# Redesigning a minibinder for a deazaflavin-dependent oxidoreductase

The target was a nitroreductase family deazaflavin-dependent oxidoreductase from the Terrabacteria group.

Target sequence: MPARAMMRMISGTHEFWYRLSGGLIGGRFGRLPILLLTTTGRTSGLKRTTPLVYLPDGKNMIIIGSNGGSDKHPEWWLNLRSQPKAEVQVGRDVRTVVAHKADGDERERLWRQAVELYYGYDEYRRMARREIPVVVLAPDN

Starting binder: QDELSEEEEKIVKKLFKEQSESFVKLLEKYFGNDKLPSPSELEEFRDEVEKVMIRTYNAARKALLQ

Predicted starting complex, target first:
Amino acid sequence: MPARAMMRMISGTHEFWYRLSGGLIGGRFGRLPILLLTTTGRTSGLKRTTPLVYLPDGKNMIIIGSNGGSDKHPEWWLNLRSQPKAEVQVGRDVRTVVAHKADGDERERLWRQAVELYYGYDEYRRMARREIPVVVLAPDN
Amino acid sequence: QDELSEEEEKIVKKLFKEQSESFVKLLEKYFGNDKLPSPSELEEFRDEVEKVMIRTYNAARKALLQ
Repeated sequence: MPARAMMRMISGTHEFWYRLSGGLIGGRFGRLPILLLTTTGRTSGLKRTTPLVYLPDGKNMIIIGSNGGSDKHPEWWLNLRSQPKAEVQVGRDVRTVVAHKADGDERERLWRQAVELYYGYDEYRRMARREIPVVVLAPDN
Repeated sequence: QDELSEEEEKIVKKLFKEQSESFVKLLEKYFGNDKLPSPSELEEFRDEVEKVMIRTYNAARKALLQ
């Protein structure tokens, strides 16, 4: 598994170029669109930014807490559980959102859409020993 | 495995420096004359950015698994 220090450098470099270029660099990977999610650290109170693949769903943006199939939740999900208000950047557009976890029929619908976007999500579900959260980022109105 | 050795850190930093240099060159190539790229040129730019990112990630991962 890659060292945490390497993953931090990858993520930080990705954020830097994404912000600098308005998403021209790092705004997609293949056909997978990428947003920047900024959460509030649940312990530190400091802002944490993570580039994430997302699925558009009407006015909402959907992110999947797969963490590459790891048994551990991604830090950004733990942060959102503590403080569901967050900031997202899509391309040059920056906005405030409120997160909720999708359950039941909503979760099932969104999971199917996620797998259509990237088949690997089903593999991550089989690998992880936890329920992978499907997180809805709704506009903060 | 949470930290990098001094040698591993040097290798990874060099790889990301090379990535940044590649991004600067791509920006100059496609945007450097105050013209906006055509739709097809924008797709080429995005494809080249992706290749640079994949190459950097793969090189970094390989260096740390040896």

Every structure and every effect on binding described here came from computation, not experiment.

## Round 1: Q19N

Q19, in the binder's first helix, only grazed the target's T13. With Q19N, the binder was predicted to hold the target far less avidly, and the starting design remained the reference.

The variant could not be placed reliably on the target. Asparagine keeps glutamine's amide on a shorter side chain, and such a faint original contact did not explain the size of the loss.

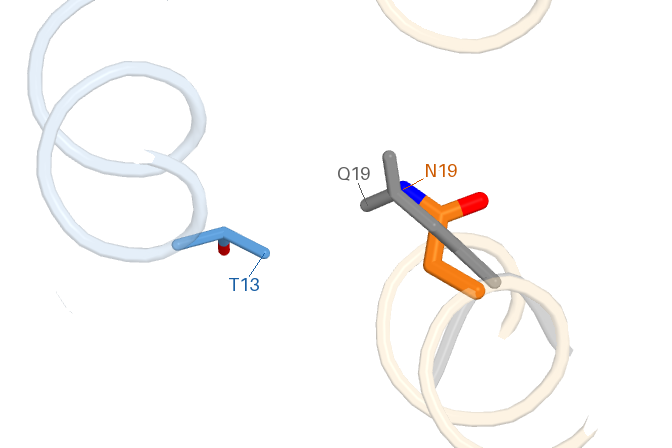
Q19N overlaid on the earlier pose near target T13, with the old side chain gray, the new one orange and target residues blue. Each close-up shows one of several predicted models, with close polar atoms joined by dashes; the text follows the consensus of the predictions, so the two can differ.

## Round 2: E3H and Y57F

E3, in the binder's opening loop, brushed target A3, while Y57 in the second helix rested against target I10. In this binder, E3H and Y57F boosted predicted binding, and both entered the reference.

H3 lightly touched target A5, and F57 met target M6 as well as I10. Dropping the hydroxyl may have suited the ring to these greasy neighbors, though neither change was tested alone.

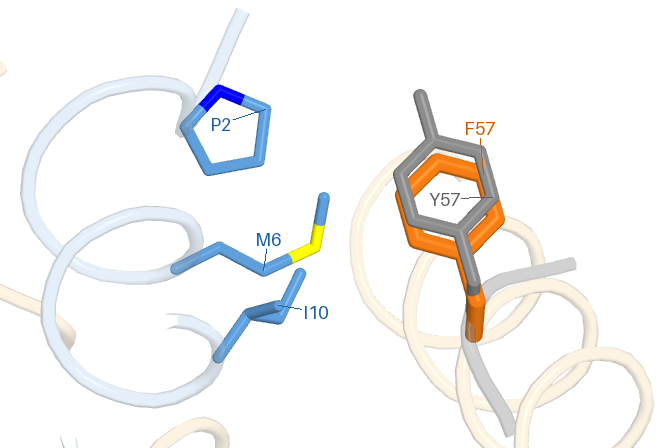
Y57F with target P2, M6 and I10.

## Round 3: R46W and V49R

In the second helix, R46 lay against target R28 despite their shared positive charge, and V49 sat against target I25. The variant with R46W and V49R was predicted to bind far more weakly than the reference and was dropped.

No dependable complex emerged. Arginine at 49 would bring a long, charged side chain to a hydrophobic contact, a plausible problem, but the bulky tryptophan could also have contributed.

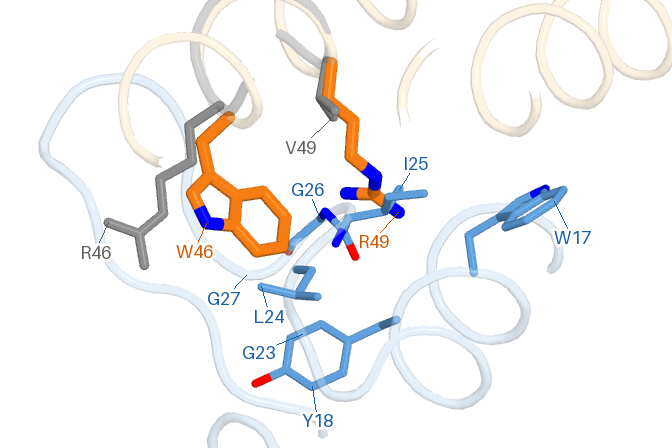
R46W and V49R overlaid on the earlier pose, near target W17, L24 and I25.

## Round 4: F23V, R46K and M53H

The binder's F23 touched target W17 and I25, R46 adjoined target R28, and M53 leaned on target H14. For predicted binding, F23V, R46K and M53H together were highly detrimental, so none was kept.

The binding arrangement became uncertain. Lysine preserved the charge at 46, but valine lacks phenylalanine's reach and histidine is more polar than methionine. Lost hydrophobic packing was therefore one possible cause.

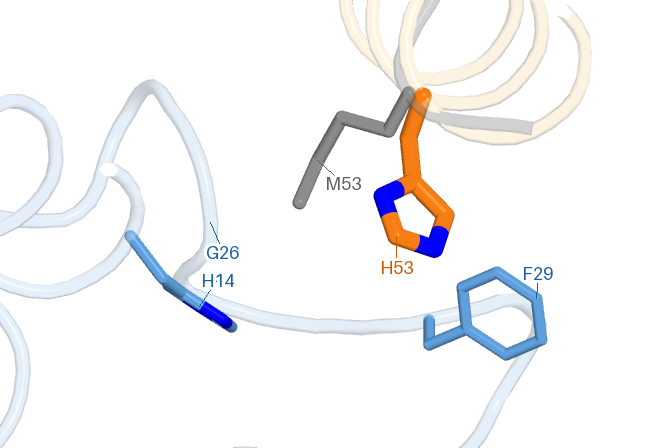
M53H overlaid on the earlier pose, with target H14, G26 and F29.

## Round 5: L65Y

L65, near the end of the second helix, had no consistent partner on the target. Swapped into the reference, L65Y severely impaired predicted binding and was set aside.

The model offered no trustworthy placement for this variant. Since leucine had no steady contact to lose, the contacts left the result unexplained.

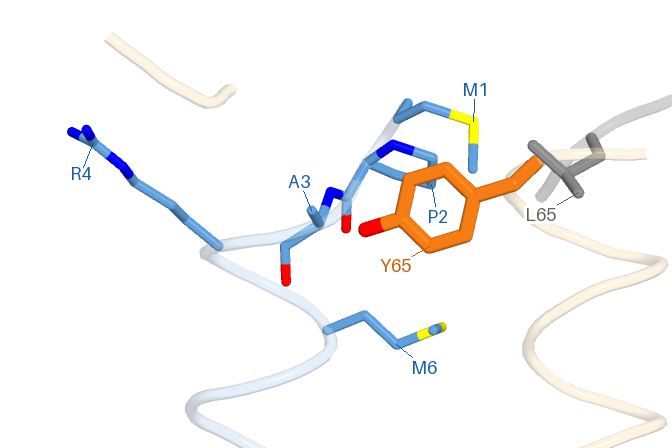
L65Y overlaid on the earlier pose, near target M1, P2, A3, R4 and M6.

## Round 6: V12F, F16W and F23Y

Along the first helix, V12 touched target M9, F16 covered target M9, I10 and T13, and F23 met target W17 and I25. The set V12F, F16W and F23Y fell far short of the reference in predicted binding and was discarded.

The binder settled in a different position. F12 had no regular partner, W16 met the target's own F16, and Y23 lay against target T13 and H14, hydrogen bonding to the latter. All three side chains had grown, perhaps beyond what the original fit could accommodate.

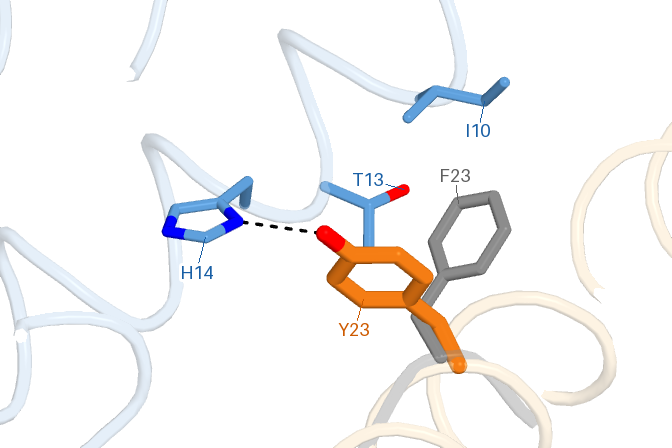
F23Y with target I10, T13 and H14, the old binder overlaid on the new pose.

## Round 7: L4N and E50S

L4, in the opening loop, contacted target A5. E50, in the second helix, lay along target F29 and hydrogen bonded to the backbone of target G30. With L4N and E50S, the binder was expected to bind much less avidly, and the reference stood.

The complex could not be modelled with confidence. Serine is probably too short to replace glutamate's contacts, while asparagine gives up leucine's hydrophobic surface. Either could have mattered.

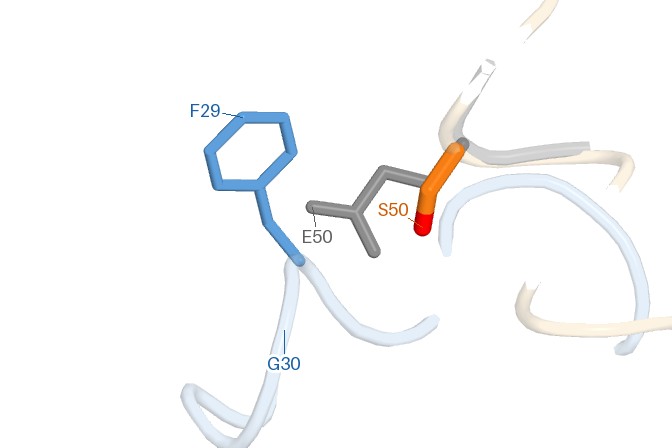
E50S overlaid on the earlier pose, with target F29 and G30.

## Round 8: V49T

The binder's V49 rested against target I25. In this binder, V49T improved predicted binding and was carried forward.

T49 kept that contact, and its surroundings shifted. Binder F45 gained target I25, R46 gained target L24, and D47 formed a salt bridge with target R28. Meanwhile, binder L27 and F31 lost their packing with target I25 and L24, respectively. Threonine has valine's branched shape with a hydroxyl replacing one methyl, so it may have preserved the fit while letting the second helix settle more favorably.

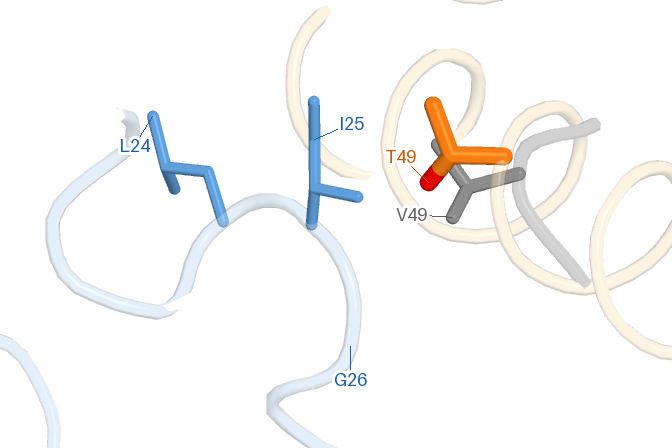
V49T with target L24, I25 and G26.

## Round 9: L65Y

In the reference that now carried T49, L65 still had no steady target contact. The L65Y variant was predicted to bind about as strongly as the reference and was not adopted.

Y65 just skimmed target A3, apparently too little to help. The contrast with round 5 showed that a change's computed effect could depend on the rest of the binder.

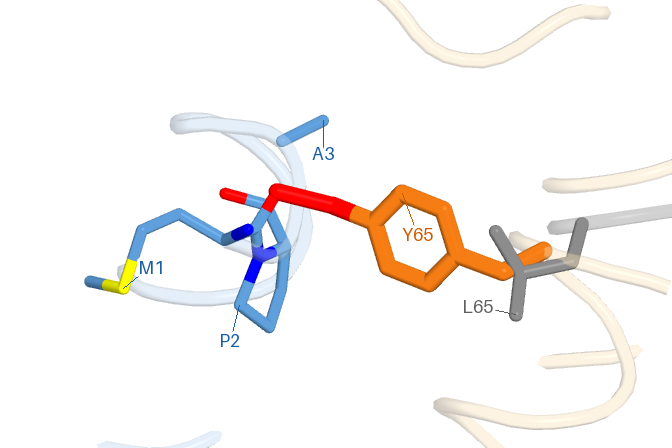
L65Y with target M1, P2 and A3.

## Round 10: F45H and D47Y

In the second helix, F45 nestled against target L24 and I25, and D47 paired with target R28. For binding, F45H and D47Y were predicted to be strongly detrimental, and neither was retained.

No convincing bound structure resulted. Histidine offers less hydrophobic surface than phenylalanine, and tyrosine cannot form aspartate's salt bridge, so the pair may have undermined two kinds of interaction at once.

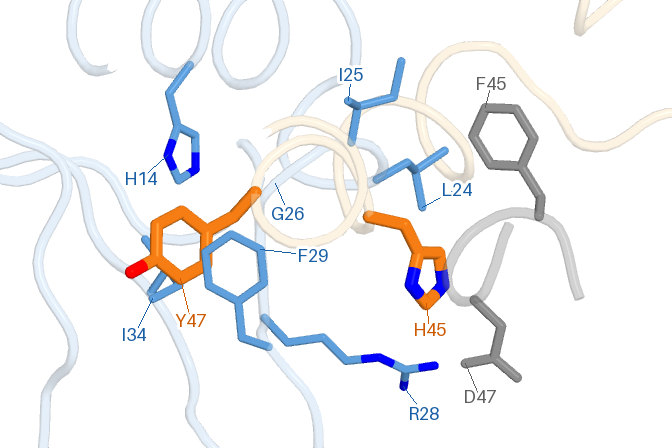
F45H and D47Y overlaid on the earlier pose, near target L24, I25 and R28.

## Round 11: F16L and V24A

In the first helix, F16 now touched target I10 and T13, while V24 grazed target W17. Swapped into the reference, F16L and V24A strengthened predicted binding, and both stayed.

L16 reached target M9, I10 and T13, whereas A24 had no lasting contact. Binder E9 also gained target M9, and V12 gained target M6. The smaller side chains may have let the helices fit more snugly, consistent with round 6, although the credit could not be divided between them.

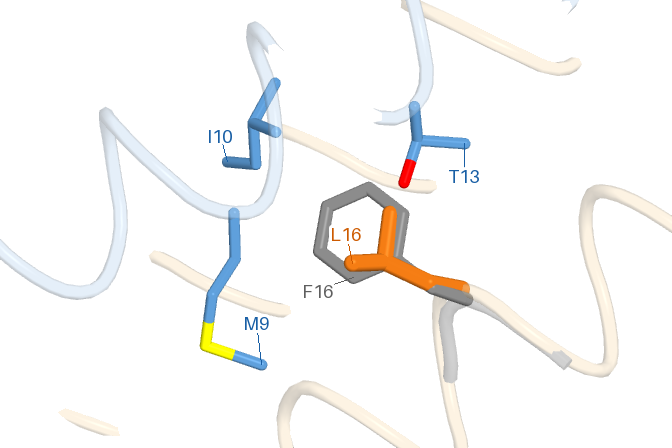
F16L with target M9, I10 and T13.

## Round 12: L27M, E50Q and A60E

The binder's L27 and A60 lightly touched target W17 and M6, respectively, while E50 engaged target F29 and the G30 backbone. The combination of L27M, E50Q and A60E trailed the reference badly in predicted binding and was rejected.

Its position on the target was unresolved. Glutamine retains glutamate's length but loses the charge, possibly weakening the backbone hydrogen bond. Putting a charged glutamate beside target M6 was another plausible cost.

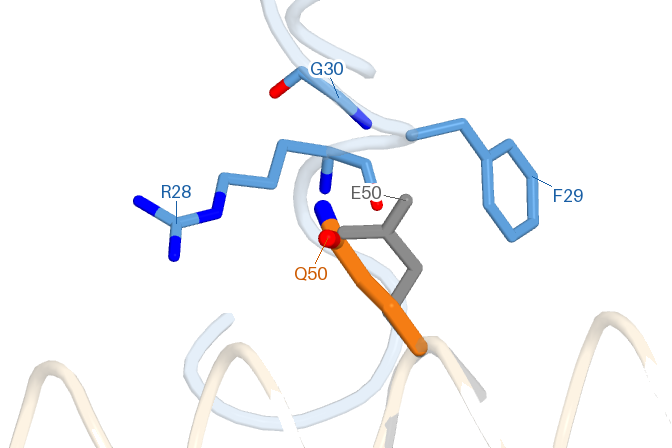
E50Q overlaid on the earlier pose, with target R28, F29 and G30.

## Round 13: K13V, R46S and D47Y

The binder's K13 lay against target M9, R46 touched target L24 and R28, and D47 formed its salt bridge with R28. With K13V, R46S and D47Y, predicted binding was far weaker, leaving the reference unchanged.

All three replacements merely brushed those partners. Binder L4 lost target A5, while E9 and V12 traded target M9 for M1 and I10, respectively. Shorter side chains at 13 and 46, along with the missing salt bridge, probably loosened the interface.

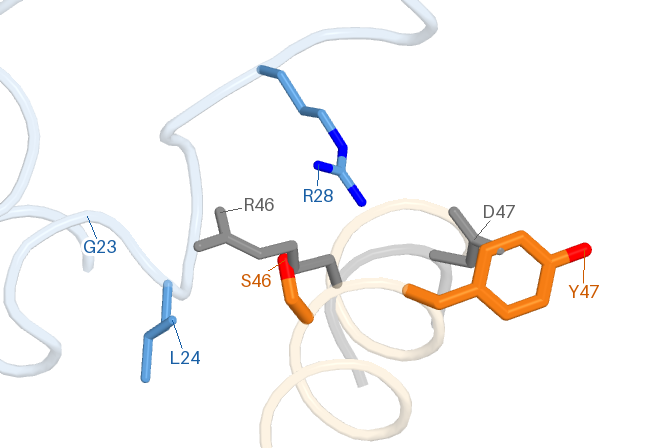
R46S and D47Y with target G23, L24 and R28.

## Round 14: L36K, L42T and L65Y

Neither L36, in the loop between the binder's helices, nor L65 had a steady target contact, and L42 in the second helix grazed target L24. In this binder, L36K, L42T and L65Y boosted predicted binding, and all three joined the reference.

K36 and T42 added no contacts, but Y65 now lay against target P2 and hydrogen bonded to the backbone of target A3. That may have helped secure the target's N-terminus. However, L65Y alone had not helped in rounds 5 or 9, so any benefit from it seemed to depend on the other changes accumulated by then.

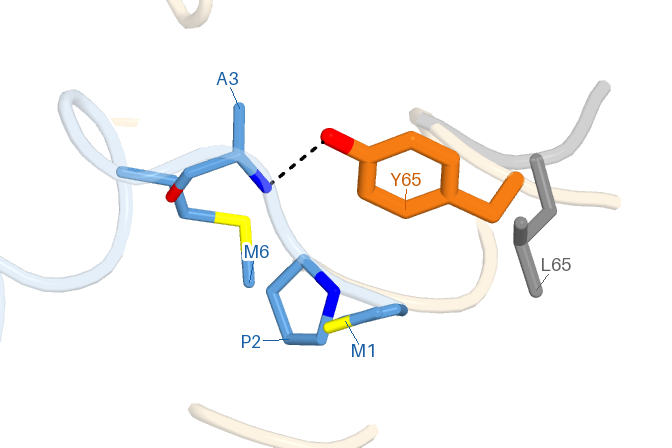
L65Y with target M1, P2, A3 and M6.

## Round 15: F23V and R46D

The binder's F23 spanned target W17 and I25. R46 touched target L24 and R28 and now hydrogen bonded to the backbone of target G23. The variant with F23V and R46D was predicted to bind far more weakly than the reference and went no further.

No reliable complex was found. Aspartate might seem a better partner for target R28, but it lacks arginine's reach and hydrogen bond donors. The loss of the ring at 23, as in round 4, could equally have been responsible.

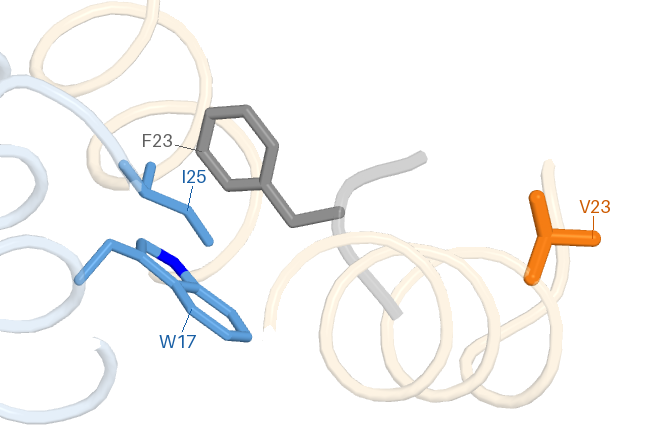
F23V overlaid on the earlier pose, with target W17 and I25.

## Round 16: T49D

The binder's T49 sat against target I25. For predicted binding, T49D was severely detrimental, so threonine stayed.

The variant had no well-defined binding position. Aspartate removes the methyl group and puts a charge beside a hydrophobic residue, where shedding water is costly. Together with rounds 3 and 8, this suggested that the site accepted a small polar group but not a charge.

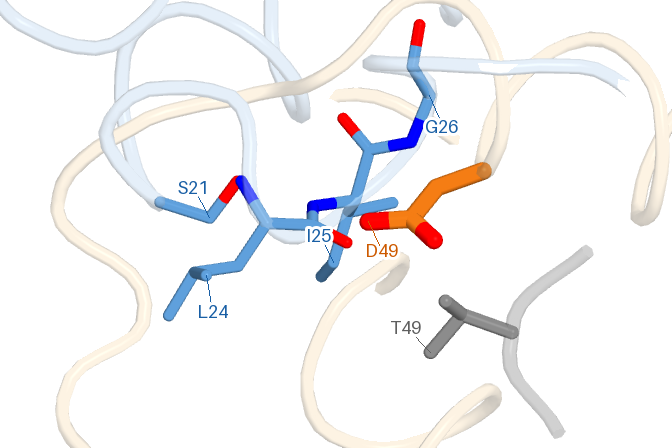
T49D overlaid on the earlier pose, with target S21, L24, I25 and G26.

## Round 17: D2W, R46W and E50Y

D2, in the opening loop, formed a salt bridge with target R4 and a backbone hydrogen bond with target A5. R46 engaged target G23, L24 and R28, and E50 engaged target F29 and G30. Swapped into the reference, D2W, R46W and E50Y sharply impaired predicted binding and were abandoned.

The model could not settle on a complex. Large rings had replaced three charged side chains, probably sacrificing polar interactions and crowding the target's loop.

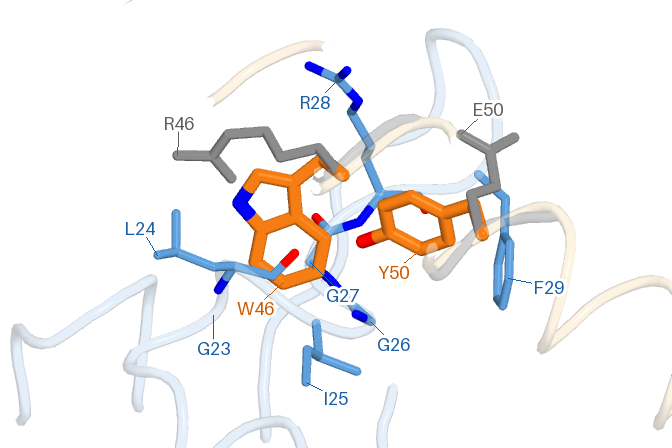
R46W and E50Y overlaid on the earlier pose, along the target loop from G23 to F29.

## Round 18: S20N and R46H

S20, in the first helix, both touched and hydrogen bonded to target W17, while R46 contacted target L24, R28 and the G23 backbone. The pair S20N and R46H underperformed the reference in predicted binding and was not kept.

N20 preserved serine's interactions, and H46 still touched target L24 and R28, with its hydrogen bond moving to the L24 backbone. Binder Y65 gained target M6, but D2 lost its bond to target A5 and L16 lost target I10. A small local adjustment may thus have disturbed the fit farther away.

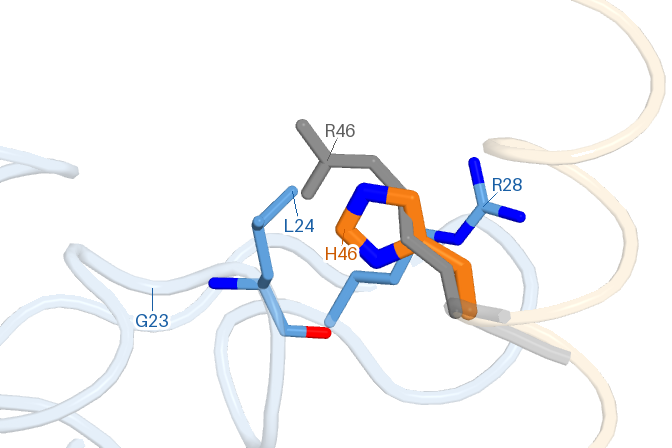
R46H with target G23, L24 and R28.

## What the predictions favor for this target

The best design came from round 14 and carried E3H, F16L, V24A, L36K, L42T, V49T, Y57F and L65Y. Its interface was modelled confidently, and it was predicted to bind far better than the start.

Final binder: QDHLSEEEEKIVKKLLKEQSESFAKLLEKYFGNDKKPSPSETEEFRDETEKVMIRTFNAARKALYQ

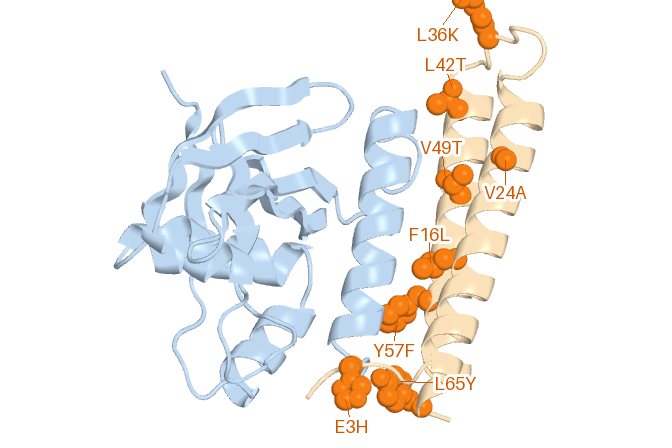
The final complex, with the target pale blue, the binder pale orange and side chains that differ from the start as orange spheres.

Against the target's helix, the predictions favor hydrophobic side chains of moderate size. Binder V12, L16, F57, A60 and L64 covered the stretch from target M6 to T13, with M53 against H14 and the small, polar S20 bonding to W17. Around target L24 and I25, they favor phenylalanines at binder positions 23 and 45 and a compact, uncharged threonine at 49.

Polar interactions completed the modelled interface. Acidic binder residues D2, E43 and D47 paired with target R4 or R28, while R46, E50 and Y65 reached the target backbone at G23, G30 and A3, respectively. Every variant replacing R46 or E50 had weaker predicted binding, though each also carried other changes.

The predictions argue against a charge at 49, shortening Q19 to asparagine, enlarging 12, 16 and 23 together, and trading the salt-bridging aspartates for rings. Tyrosine at 65 was favored only in the right company.